A nanobody against a Lysobacter CHC2 zinc finger protein

The surface this nanobody covered on the CHC2 zinc finger domain-containing protein from Lysobacter was a patchwork of helix and loop, with leucine, isoleucine, proline and tyrosine side chains lying among exposed backbone groups and charged residues. All structures and outcomes here were computed, and none was measured.

Target sequence: MLPEPQSYFGQRVIGLRKPNAAGWAQGQCPFHRDLGAAFRVNLKWERPWWHCHGSPSCGSGGMVDFHSRLYGLTFEEAVAELLQGAA

Starting nanobody, numbered sequentially like the target: QVQLVESGGRLVQTGGSLRLSCAASGDLRRVALLGWFRQAPGKEREFVAAIIRNTGNTYYADSVAGRFTISRDNAKNTVALQMNSLKPEDTAIYYCAANRGVSLTDEYDYWGQGTQVTVSS

Here is the predicted structure of the unmutated complex.
């Protein structure tokens, strides 16, 4: 089972705010030097989706893509770790 | 699972420089953040600096920003803290720490034993 999204991203995105009514939460992007809240993730959707609003953008993706990029893992390794409870 | 060993702490004069090193070993694939904390006698342990292992993003406490530089060498699994313009207030035991998440100030998952830094007048 994939981790609960709000807990997962809350532990891995500095300053992640509570999601708004549409499910979007903002925080400090871990993929570039972000002095603002350039990172956004939808926590209400069944499959969370994130996007970096940096200039230039760091990209976007799902939880597996985020995990792969944060930890420097292949897609398969990230899936395996997330299914083992990415703790 | 992860072991951290600090080195480099010693006595230095005010205004001096010192480089601390932390050797990390074990399974680092689940480590997102490597950092340094310090604890002065009679005070609570405080955050100093951190680096995201894979991306290289760095973060500093206000009290050390501009004077200290955290860096990494992923090939050697080491993290260093270059400390310049040292002040007596920087006197503390410095701890290397590793976190599976990216919370800068929350309790980290793994800790070294510490290395003493003393800055004299």
């Amino acid at each position: 089972m994939l981790p609960e999204p709000q807990s997962y991203f809350g532990q891995r995105v500095i300053g992640l705010r509570k999601p708004n009514a549409a499910g979007w939460a903002q925080g400090q992007c871990p993929f570039h030097r972000d002095l603002g809240a350039a990172f956004r993730v939808n926590l209400k959707w069944e499959r969370p989706w994130w996007h970096c609003h940096g200039s230039p953008s760091c990209g976007s993706g799902g939880m597996v893509d985020f995990h792969s990029r944060l930890y420097g893992l292949t897609f398969e390794e990230a899936v395996a770790e997330l299914l083992q409870g990415a703790a | 699972q992860v072991q951290l060993v600090e080195s480099g702490g010693r006595l230095v004069q005010t205004g001096g420089s010192l480089r601390l090193s932390c050797a990390a070993s074990g399974d680092l694939r689940r480590v997102a953040l490597l950092g340094w904390f310090r604890q002065a006698p009679g005070k609570e342990r405080e955050f100093v600096a951190a680096i995201i292992r894979n991306t290289g993003n760095t973060y500093y406490a206000d009290s050390v920003a501009g004077r200290f530089t955290i860096s990494r060498d992923n090939a050697k699994n080491t993290v260093a803290l270059q400390m310049n313009s040292l002040k007596p207030e920087d006197t503390a035991i410095y701890y290397c720490a590793a976190n599976r998440g990216v919370s800068l100030t929350d309790e980290y998952d793994y800790w070294g034993q510490g290395t003493q830094v003393t800055v004299s007048s």

At the outset, the binder's CDR1 lay against target L70, Y71, L73 and E81. CDR2 bridged the target's P30 loop and the backbone around R69 and Y71, while CDR3 covered target Q11, R12 and I14. Each mutant carried changes to the binder and was compared with the incumbent, the best design so far.

The N57G+L104Y mutant was predicted to perform far worse than the starting design. Binder N57 had hydrogen-bonded to the backbone of target P30 and H32, and binder L104 had rested on target I14. The mutant found no reliable placement, so I could not separate the loss of one side chain from the enlargement of the other.

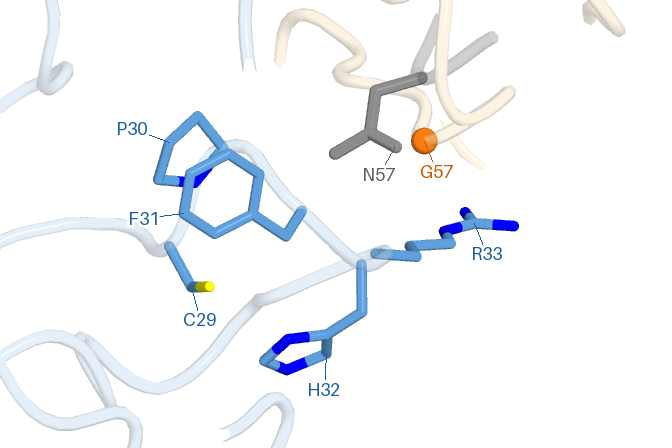
N57G beside target P30, F31 and H32, with the old side chain gray, the new one orange and target residues blue. Only one of the repeated predictions is pictured each time, with dashes for its possible hydrogen bonds; some don't hold up in repeat predictions, and the text doesn't count them.

I52P was predicted to weaken binding severely, and its docking was uncertain. Binder I52 had leaned on target P30. Proline shortens that hydrophobic reach and removes a backbone NH, so it may have disturbed both the contact and the shape of CDR2.

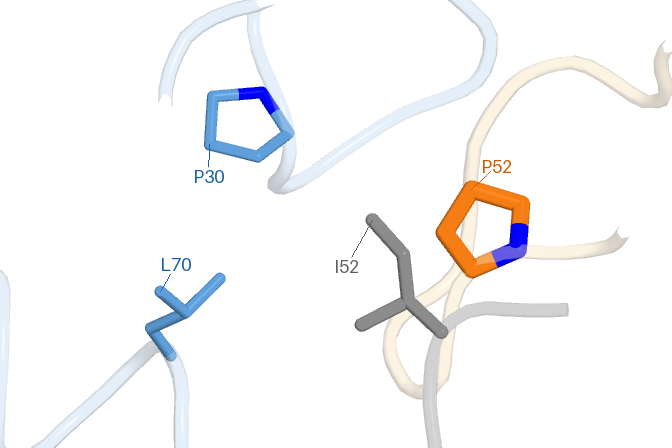
I52P with target P30 and L70.

With N57D+S103Y, computed affinity fell steeply, again without a dependable pose. Aspartate cannot donate hydrogen bonds to the target's backbone carbonyls as asparagine can, and tyrosine added bulk where binder S103 had only grazed target Q11. Either could have been responsible.

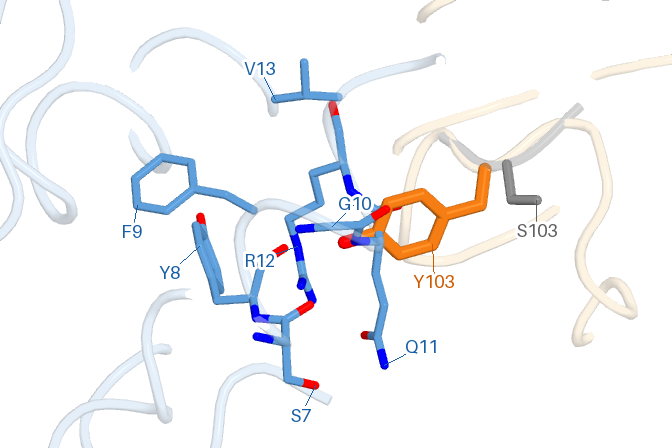
S103Y near target Q11 and R12, with the mutant laid onto the earlier pose.

The R30T+A32I mutant fared much worse than the incumbent in the model. Binder residue 30 traded its salt bridge with target E81 for packing on Y71, and residue 32 left target L70 and Y71 for R12. The nanobody shifted, breaking the hydrogen bonds from its R53 and N54 to the target backbone. Isoleucine may have been too large for the alanine's place.

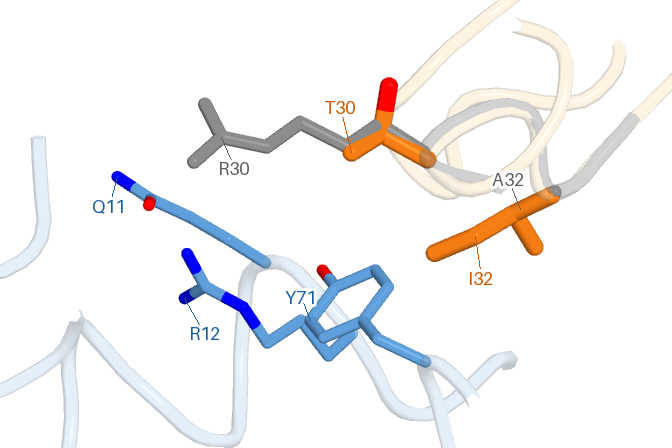
R30T+A32I with target Q11, R12 and Y71, with the old binder laid onto the new pose.

R53E+N57R was expected to cost a great deal of binding and gave no trustworthy complex. Binder R53 had hydrogen-bonded to the backbone of target Y71, a job poorly suited to glutamate. The new arginine also brought a long, charged side chain to a loop bearing target R33.

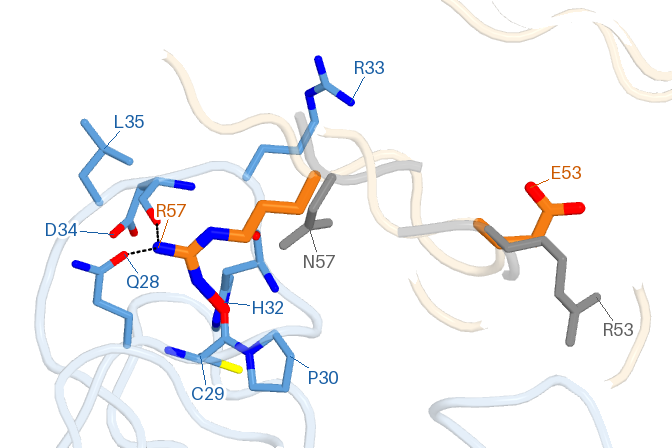
R53E+N57R with target P30, H32 and R33.

For R29F+A32Y, predicted affinity was far below the incumbent's, and the pose was unresolved. Binder R29 had lain against target L73, and binder A32 against L70 and Y71. A ring in place of that methyl group might have held the surfaces apart.

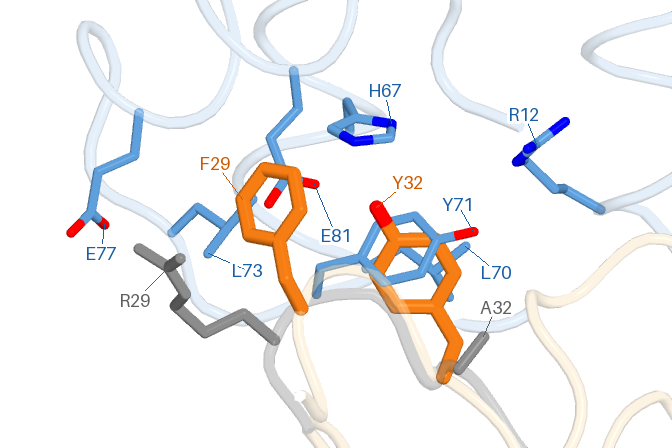
R29F+A32Y near target L70, Y71 and L73, with the mutant laid onto the earlier pose.

R29F+A32S also performed far worse in the calculation, with no convincing placement. Serine is small, so bulk at binder position 32 could not explain both mutants. The shared phenylalanine may have been at fault, or a hydroxyl may have suited the greasy patch at target L70 and Y71 poorly.

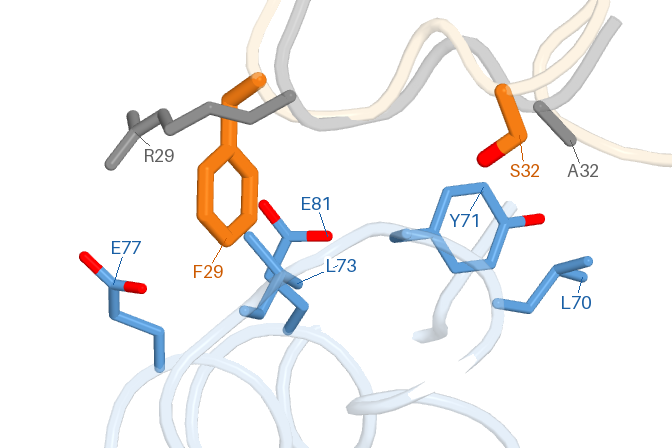
R29F+A32S near target L70, Y71 and L73, with the mutant laid onto the earlier pose.

A32L+N54D was predicted to weaken binding sharply. Binder L32 kept target L70 but exchanged Y71 for R12. Binder D54 merely brushed L70, giving up the asparagine's hydrogen bond to the target R69 backbone and its packing on Y71 and G72. The pose slid much as it had with A32I, and binder R53 again lost its backbone bond, hinting that position 32 had little spare room.

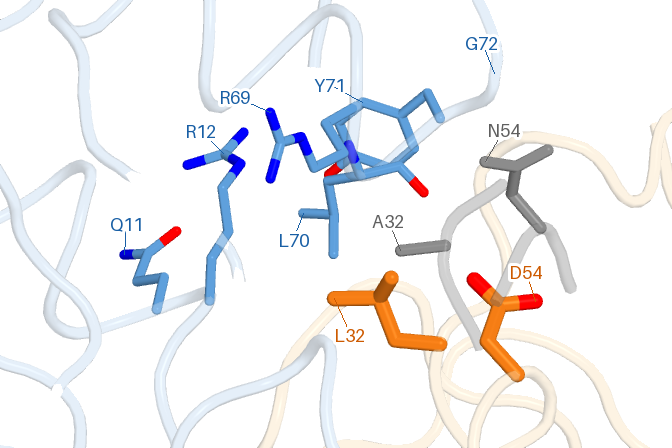
A32L+N54D with target R12, R69, L70, Y71 and G72.

With R29L+N57D, modelled affinity dropped a long way and no pose was credible. Leucine looked a reasonable partner for target L73. Aspartate at binder position 57 had now appeared in two poor mutants, suggesting that charge was unwelcome against the target's P30 loop, though it was never tested alone.

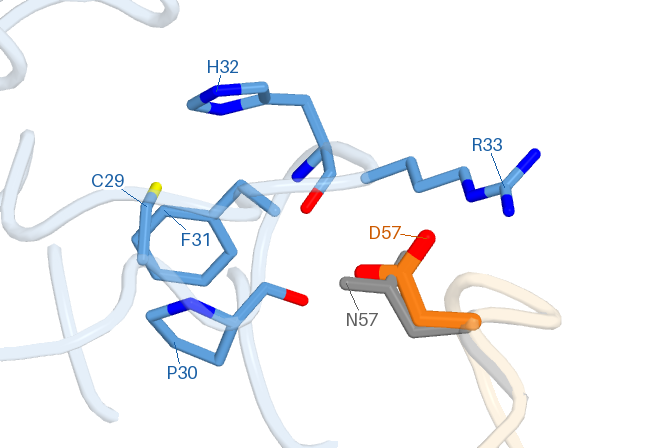
N57D beside target P30, H32 and R33, with the mutant laid onto the earlier pose.

The R30K+V31I mutant was predicted to outperform the starting design and became the incumbent. Binder K30 still lay against target E81 but without the salt bridge, while I31, like the valine, hardly met target Y71. The new contacts were in CDR2, where binder I52 reached target L70 and N57 hydrogen-bonded to the C29 backbone. I suspected a small resettling of the interface.

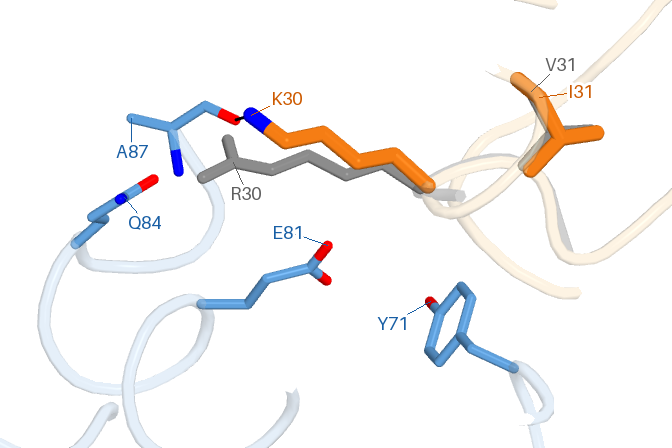
R30K+V31I with target Y71 and E81.

I52V+R100A was computed to weaken binding greatly, leaving the placement in doubt. Valine shortened the side chain spanning target P30 and L70. Binder R100 had bonded to target Y71 through its backbone, which alanine retains, so any harm there presumably came from losing the side chain or altering the loop.

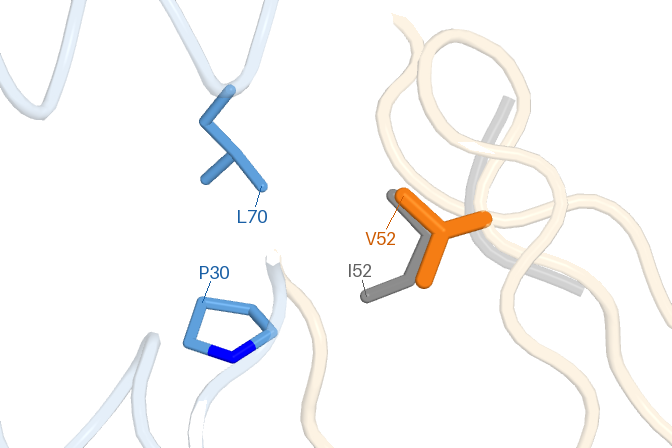
I52V with target P30 and L70.

With I31E+N57A, predicted affinity rose, and this mutant became the incumbent. Binder E31 stayed on the fringe of target Y71. Binder A57 gave up the hydrogen bonds to target C29, P30 and H32 but still packed on P30 and H32, while binder R29 let go of target L73. Those bonds were evidently dispensable here, and a methyl group may have fitted the loop well, although the contacts did not reveal which change helped.

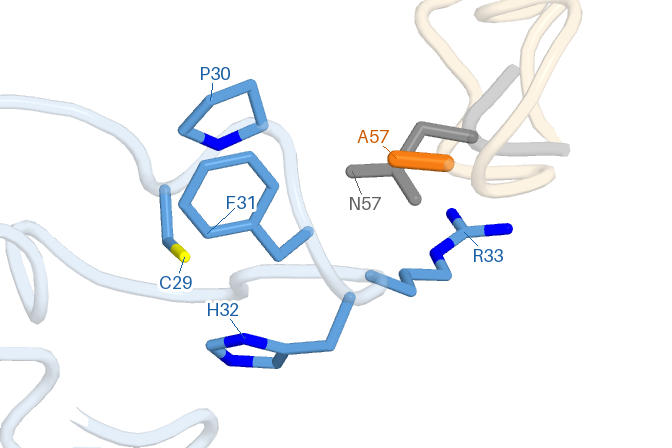
N57A against target P30, F31 and H32.

The G101Y mutant performed far worse than the incumbent in the prediction. Binder G101 had sat lightly beside target Q11, R12 and Y71. The tyrosine only skimmed Y71, and binder N54 lost its packing on target Y71 and G72. Glycine's small size or backbone freedom probably let CDR3 settle without displacing CDR2.

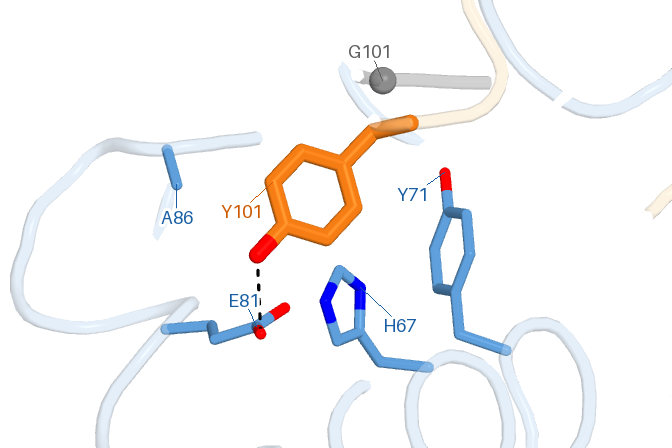
G101Y with target H67, Y71 and E81, with the old binder laid onto the new pose.

S103T was predicted to strengthen binding and was carried forward. Threonine, like the serine, made only glancing contact with target I14, but binder R100 gained a salt bridge to target E81. The branched side chain may have steadied CDR3 and acted indirectly.

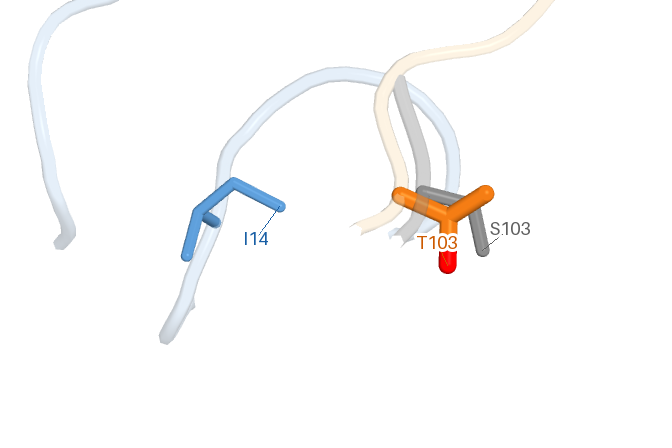
S103T beside target I14.

For I52Y+Y59G, computed affinity fell far below the incumbent's, with no secure pose. A large ring replaced the isoleucine resting on target L70, and glycine removed the ring that had covered target I14. Crowding, lost packing or both were plausible causes.

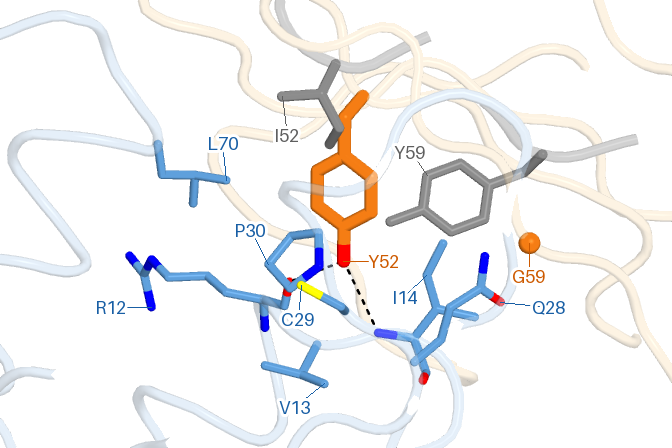
I52Y+Y59G with target I14, P30 and L70.

The K30G+L104G mutant did much worse in the model and could not be docked with confidence. Binder K30 had by then been only loosely near target Y71 and E81, whereas binder L104 packed on I14. Losing the leucine seemed the likelier cause, though the glycines could also have loosened their loops.

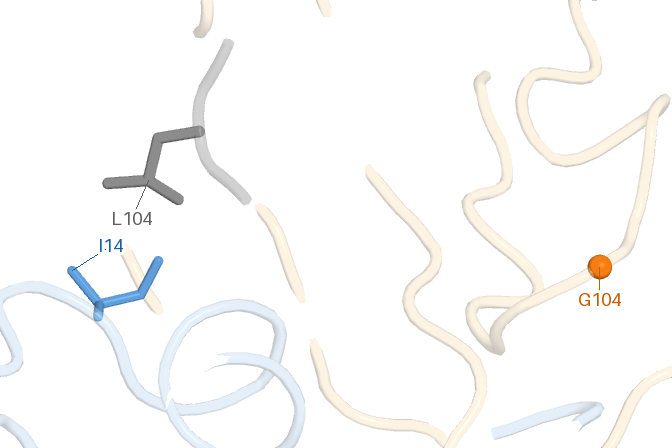
L104G near target I14, with the mutant laid onto the earlier pose.

The best design overall carried R30K+V31E+N57A+S103T. It was predicted to bind far better than the start, with a confidently modelled interface.

Final sequence: QVQLVESGGRLVQTGGSLRLSCAASGDLRKEALLGWFRQAPGKEREFVAAIIRNTGATYYADSVAGRFTISRDNAKNTVALQMNSLKPEDTAIYYCAANRGVTLTDEYDYWGQGTQVTVSS

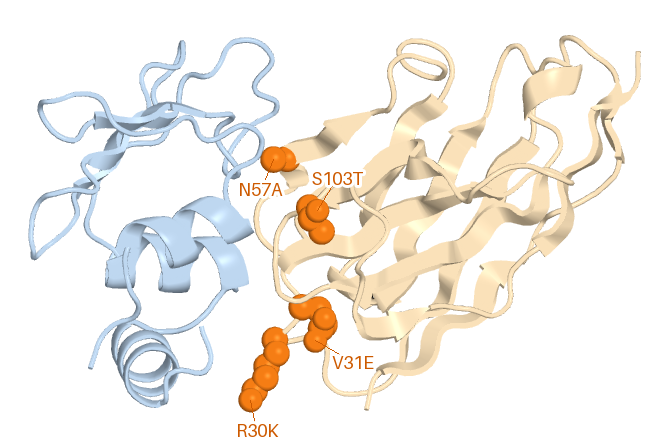
The final complex, with the target pale blue, the binder pale orange and the side chains that differ from the start as orange spheres.

The predictions favored close hydrophobic cover of target L70, Y71 and I14, supplied by a small A32 and by I52, V102, Y59 and L104 on the binder. They also favored designs that kept hydrogen bonds to the target backbone: binder R53 to Y71, N54 to R69, T55 to P30, and the V102 backbone to Q11. Alanine at binder 57 sufficed against target P30, F31 and H32, with binder Y60 nearby on target R33. In CDR3, the preferred combination was glycine at 101, threonine at 103 and arginine at 100, which held target Y71 and E81 despite lying near the like-charged R12.

The clearest things to avoid were proline at binder 52 and tyrosine at 101, each tested alone. Paired changes argued more tentatively against bulk at 32, other replacements at 52, charge at 57, acids at 53 and 54, and stripping away the side chains that covered target I14.